# Side-chain replacements in a minibinder against a Flavobacteriaceae protein

The target was a carboxypeptidase regulatory-like domain-containing protein from Flavobacteriaceae.

Target sequence: MKKLLVLFFVAICFACSGDDDTGTEEPVPCTEEFVYGLSVQVRDAATGAIISGGVTVVAQDGTYTETLDFMFDTHVGAGERPGVYTLTASKEGFVTKMAGPVTVELTEDMCHVITESVTIKLEAN

Starting binder: GLEIDLFQVPLKDGLKQIWVRFIDLDTGKELIVAYNRKSDDPDDKPEKAVRFYVKASKSFDKVLEAVRKAIRDNAGNFEKIAEAIRRYLQ

Here is the predicted structure of the unmutated complex.
Amino acid sequence: MKKLLVLFFVAICFACSGDDDTGTEEPVPCTEEFVYGLSVQVRDAATGAIISGGVTVVAQDGTYTETLDFMFDTHVGAGERPGVYTLTASKEGFVTKMAGPVTVELTEDMCHVITESVTIKLEAN
Amino acid sequence: GLEIDLFQVPLKDGLKQIWVRFIDLDTGKELIVAYNRKSDDPDDKPEKAVRFYVKASKSFDKVLEAVRKAIRDNAGNFEKIAEAIRRYLQ
């Protein structure tokens, strides 16, 4: 029965991953990537240069707090965590700066967050 | 144009993280993704980095898929991943 085969095909999409041969009816799985929601560059306000040492960036969403990790030239965090973040950047000898709120949202398919980029400029004391 | 930062960070127990940042230099829009991989390479160093700049004529979606493919096809080998990206960008 052709209608039964179509109905069986739809039911198989939940139970069997191997039988589908055309794309529009296949469920699209989330990618297994880990997406960071926050990308924060901290620069010297006087020179415009990235400050690569001694900077702490803290992200806060209500009671949630996270110290961002420095990777390459950027502080990253909020990995797969949506929220509304206030950022605080500090370094000895510099005026502490705040930024935000920064809203980190899920993608439309709810699989990952959308990365939000922020630049914070620190001023020396 | 587009900037691609490829970065490797060691994790515990022989795992490593391949970290990729994509930046649209005109809009500032970014995507930062990570992949956990296991390395059997005895010469695998703890930290590696390379940066690419991509001409504005290349589609972001196509560049993203090319980088994803480079990572899938060359799992655990940072230099082969970087070379595959470089060849795509020629």

All structures and binding outcomes described here were predicted from modelled complexes, and none was measured.

## The third strand and its neighbours

The first mutant carried Leu31Ile and was compared with the template, meaning the best design so far, initially the starting binder. Leu31, on the binder's third strand, lay against target Val35. The replacement appeared detrimental to predicted binding. The mutant could not be placed reliably on the target, perhaps because isoleucine, which branches nearer the backbone, fitted Val35 less well.

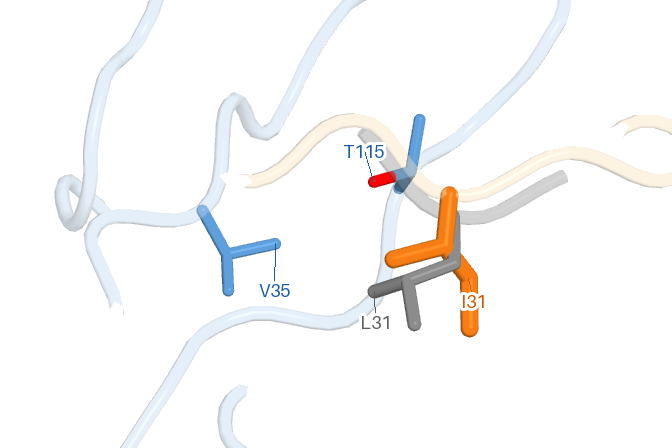
Leu31Ile beside target Val35 and Thr115, with the old side chain in gray, the new one in orange and target residues in blue. The close-ups each come from a single predicted structure, whose polar contacts are dashed; the text follows the consensus of the predictions, so the two can differ.

The next mutant combined Glu30Gln with Leu31Ile. Binder Glu30 hydrogen-bonded to target Ser39 and rested against Ser117. With both replacements in place, the binder was predicted to bind worse than the template. Its position was uncertain, and since Leu31Ile had been unfavourable alone, the effect of neutralising Glu30 remained unknown.

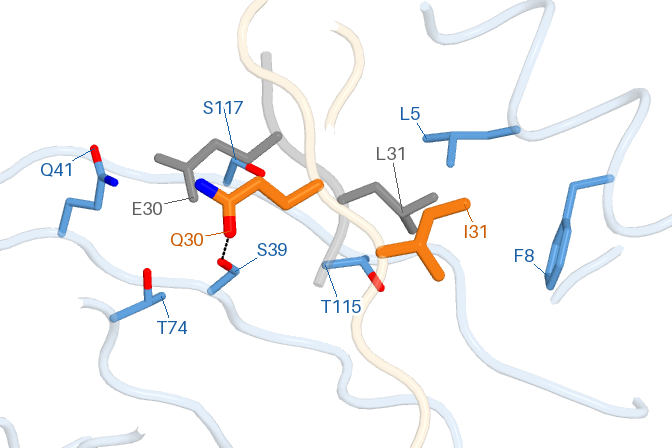
Glu30Gln and Leu31Ile, with target residues including Ser39, Gln41, Thr115 and Ser117.

Val33Gln altered a third-strand residue that packed against target Glu33. Set against the template, this mutant was a weaker binder in the model. No dependable arrangement emerged. Valine favours strand geometry and offers a compact nonpolar surface, and a longer, polar glutamine may have served less well in both respects.

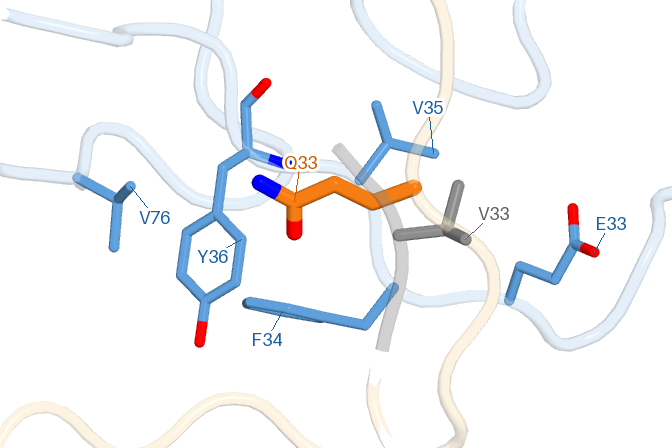
Val33Gln overlaid on the template's pose, with target Glu33, Phe34, Val35 and Tyr36.

Glu30Thr was paired with Arg51Val, changing both the binder's partner for target Ser39 and a fourth-strand arginine that formed a salt bridge with target Asp73. The mutant performed worse than the template in prediction. Its contacts could not be established. Both new side chains were shorter and uncharged, so either might have failed to hold its former partner.

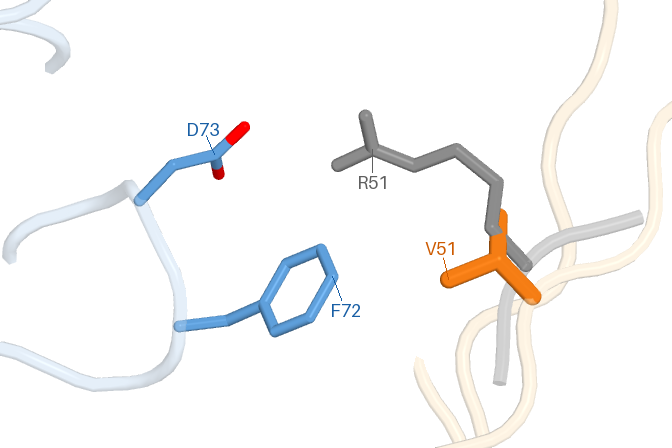
Arg51Val overlaid on the template's pose, near target Phe72 and Asp73.

Val33Tyr put an aromatic ring where the binder's valine had met target Glu33. It was expected to weaken the complex. The model found no convincing placement. Together with the glutamine result, this suggested that the position preferred a compact, nonpolar side chain to a larger one with a polar end.

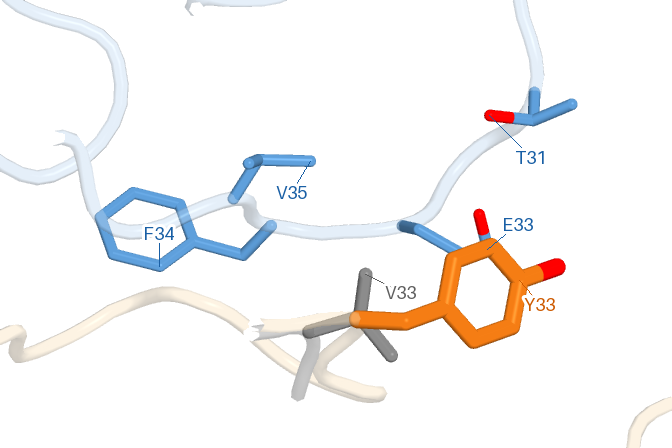
Val33Tyr overlaid on the template's pose, with target Thr31, Glu33, Phe34 and Val35.

## The second strand and the interface arginines

Arg21Gly removed a side chain from the binder's second strand that made a salt bridge with target Asp73 and a hydrogen bond to Thr74. The replacement appeared detrimental to computed binding. How the mutant would sit was unclear, but glycine could make neither side-chain interaction, and its flexibility may also have loosened the strand.

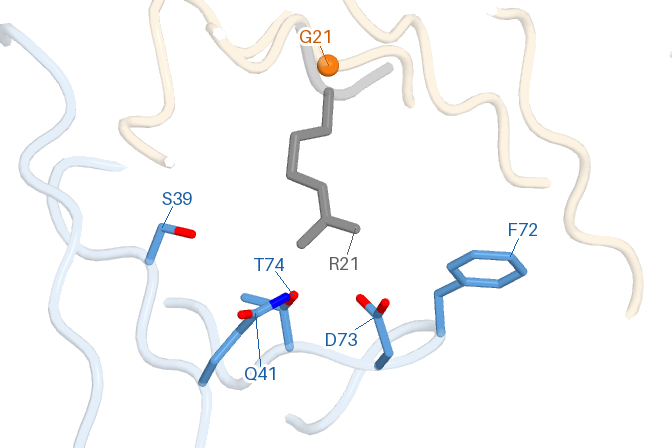
Arg21Gly overlaid on the template's pose, with target residues including Phe72, Asp73 and Thr74.

Gln17Ser and Trp19Tyr were introduced together on the same strand. Binder Gln17 had no persistent contact with the target, whereas Trp19 lay against target Tyr36, Met71 and Val76. The mutant was predicted to bind about as well as the template, and neither replacement was kept. Ser17 likewise stayed clear of the target. Tyr19 retained the packing on Tyr36 and Met71 and added a hydrogen bond to Tyr36, but did not reach Val76, and binder Ile32 lost its packing on target Thr115. The new bond may have offset the lost packing.

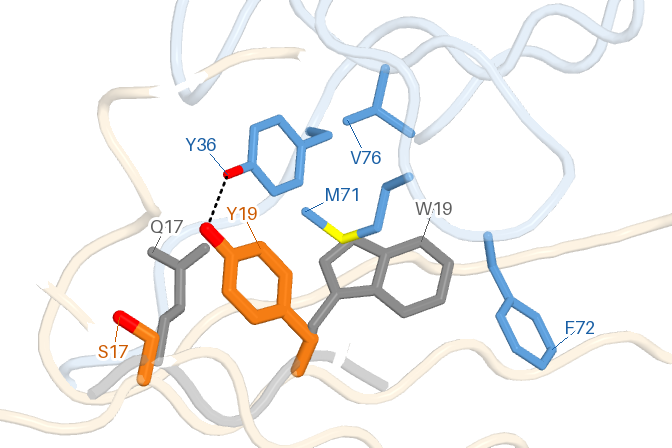
Trp19Tyr and Gln17Ser, with target Tyr36, Met71, Phe72 and Val76.

Arg51Glu reversed the charge of the binder residue paired with target Asp73. Compared with the template, the mutant was a weaker predicted binder. It had no well-defined position on the target. The likely causes were loss of the salt bridge and repulsion between the two carboxylates.

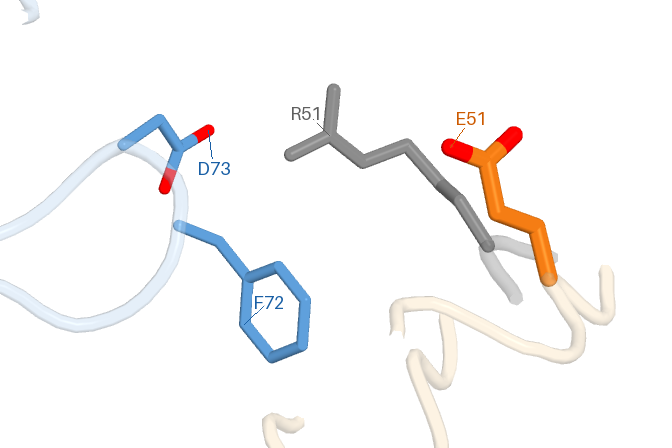
Arg51Glu near target Phe72 and Asp73.

Arg68Lys changed a residue in the binder's helix that both packed against target Glu33 and formed a salt bridge with it. In the model, the mutant performed worse than the template. Its docking was unresolved. Because the charge was preserved, the loss probably reflected arginine's longer reach and its flat guanidinium group, which can engage both oxygens of a carboxylate.

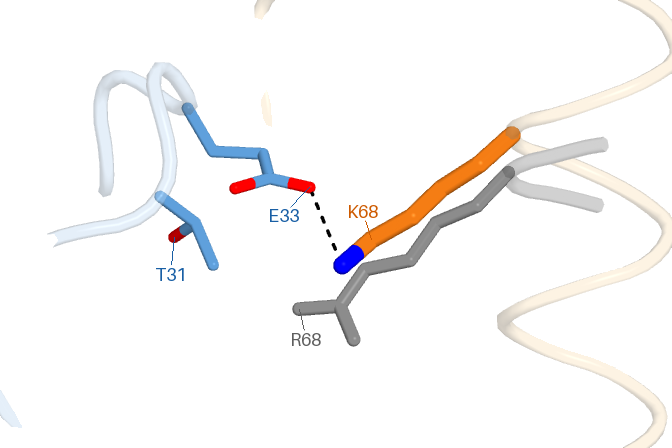
Arg68Lys near target Thr31 and Glu33.

## The paired strands and their flanks

Ala34Ser added a hydroxyl to a third-strand residue whose backbone was hydrogen-bonded to that of target Phe34. The replacement was expected to strengthen the complex, and this mutant became the template. Ser34 preserved the backbone pairing while gaining both a hydrogen bond and packing with target Tyr36. Elsewhere, binder Val33 now touched target Val35, and binder Arg68 touched target Thr31. Serine was apparently small enough to leave the strands paired while supplying a polar link that alanine's methyl group could not.

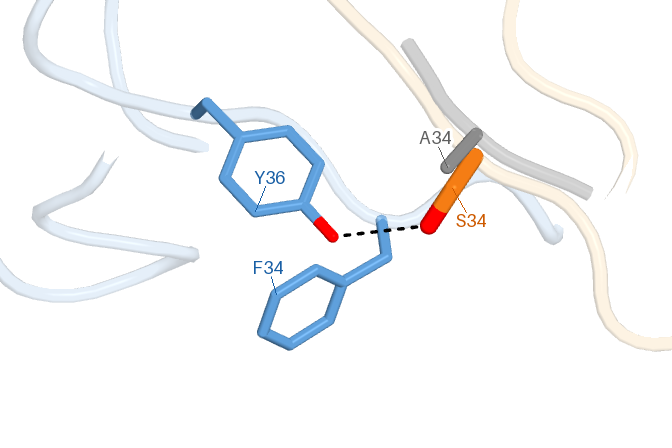
Ala34Ser with target Phe34 and Tyr36.

Phe7Leu and Arg21Leu were then made on the Ser34 template. Phe7, on the binder's first strand, covered target Met71 and Phe72, while Arg21 had been the partner of Asp73 and Thr74. The pair appeared severely detrimental to predicted binding. No trustworthy complex was obtained. Leucine, like glycine before it, lacked the polar end of Arg21, which may explain part of the loss, but the share due to Phe7Leu could not be separated.

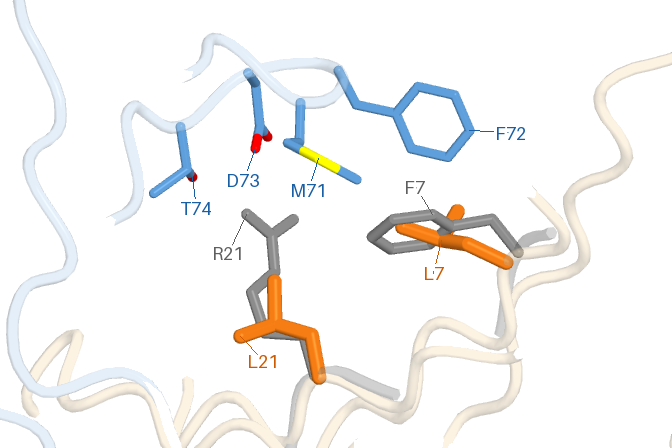
Arg21Leu and Phe7Leu overlaid on the template's pose, with target Met71, Phe72, Asp73 and Thr74.

Tyr35Leu replaced a third-strand ring that lay along target Glu32 and Glu33. With leucine in place, the binder was predicted to bind far worse. Its orientation could not be settled. Tyrosine's broad face and hydroxyl probably suited this acidic loop better than a shorter, purely aliphatic side chain.

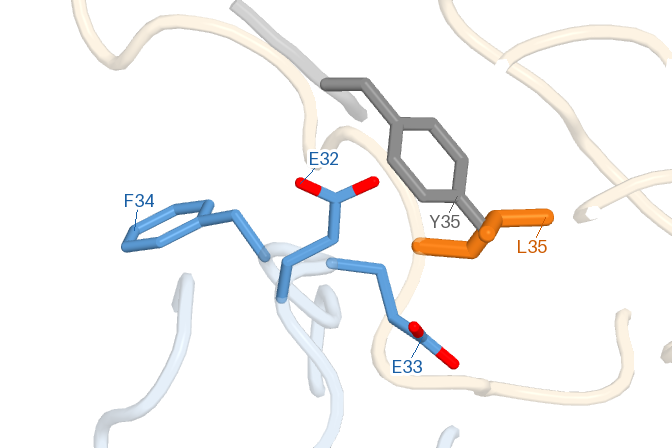
Tyr35Leu overlaid on the template's pose, with target Glu32, Glu33 and Phe34.

Gly28Tyr was combined with Arg51Tyr. Binder Gly28 only grazed target Ser117, and Arg51 still formed its salt bridge with target Asp73. This mutant was a far weaker binder than the template in the model. It yielded no reliable contacts. Every mutant lacking the positive charge at position 51 had fared worse, although here a bulky ring in place of glycine could also have crowded the interface or strained the backbone.

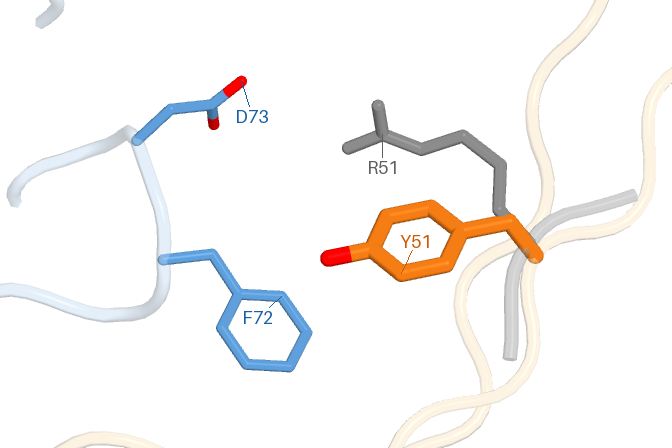
Arg51Tyr overlaid on the template's pose, near target Phe72 and Asp73.

Val9Lys and Leu31Ala changed a first-strand residue that brushed target Met71 and the leucine that rested on target Val35. The mutant's computed performance fell below the template's. Its binding mode remained uncertain. The result agreed with a preference for leucine at position 31, but a charged lysine beside the nonpolar Met71 could equally have been responsible.

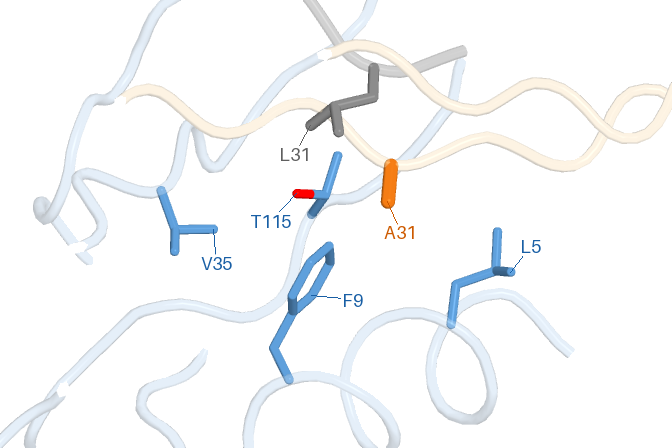
Leu31Ala with target residues including Val35 and Thr115.

## The first strand

Lys12Glu reversed the charge of a binder residue that had no lasting contact with the target. It was expected to strengthen the complex and was carried forward alongside Ser34. Glu12 made no steady contact either, and binder Arg68 lost its packing on target Thr31. The contacts did not explain the gain.

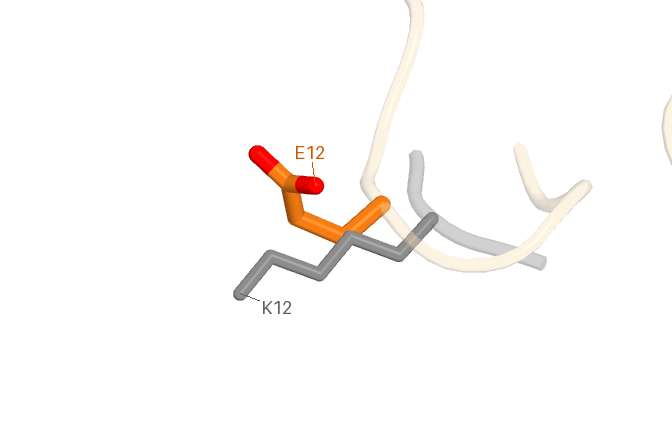
Lys12Glu, with no target residue close enough to be drawn.

Asp5Glu and Phe7Gln were made together on this template. Binder Asp5 rested against target Phe72, and Phe7 against both Met71 and Phe72. The pair appeared strongly beneficial to predicted binding, and the mutant became the template. Glu5 and Gln7 kept the same partners, but their surroundings shifted. Binder Trp19 and Arg21 both came to pack on target Phe72, and Arg21 hydrogen-bonded to its backbone while giving up the salt bridge with Asp73. Binder Ala49 lost contact with Phe72, and Ile32 with target Ser39. A slimmer side chain at position 7 may have let Phe72 settle against the binder's second strand, although neither replacement was tested alone.

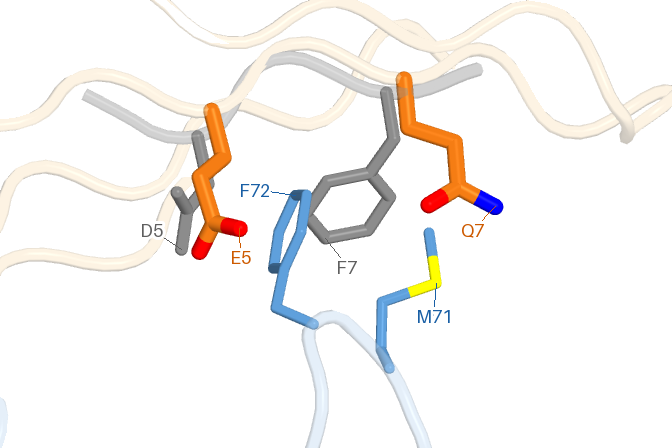
Phe7Gln and Asp5Glu with target Met71 and Phe72.

## The interface as a whole

The best design carried Asp5Glu, Phe7Gln, Lys12Glu and Ala34Ser. It was predicted to bind far better than the starting binder, and its interface was modelled with confidence.

Final binder: GLEIELQQVPLEDGLKQIWVRFIDLDTGKELIVSYNRKSDDPDDKPEKAVRFYVKASKSFDKVLEAVRKAIRDNAGNFEKIAEAIRRYLQ

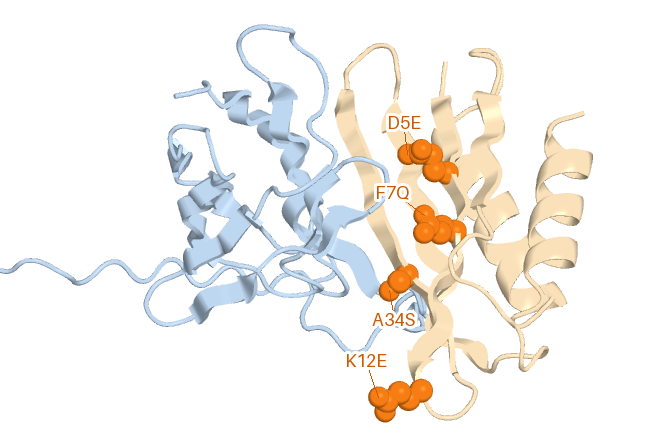
The final complex, with the target in pale blue, the binder in pale orange and the side chains that differ from the start as orange spheres.

The predictions favoured a binder whose third strand paired with the target's, through backbone hydrogen bonds from Ile32 to target Tyr36 and from Ser34 to target Phe34. Along this strand they favoured leucine at 31 and compact valine at 33 against target Val35, and a small hydroxyl-bearing residue at 34 for target Tyr36. Binder Glu30 hydrogen-bonded to target Ser39 and Ser117, though its importance was never isolated. The acidic loop at target Glu32 and Glu33 was best met by tyrosine at 35 and arginine at 68, with binder Arg37 adding a salt bridge to Glu32.

Around target Met71 and Phe72, the favoured arrangement was an aromatic residue at binder position 19, arginine at 21, and Glu5 together with Gln7. Away from the contact surface, glutamate was preferred to lysine at 12. Arginine also seemed worth keeping at 51, although its salt bridge was not among the final design's contacts. The predictions weighed against isoleucine at 31, larger polar side chains at 33, leucine at 35, glycine at 21, an acidic residue facing target Asp73, and even the conservative exchange of Arg68 for lysine.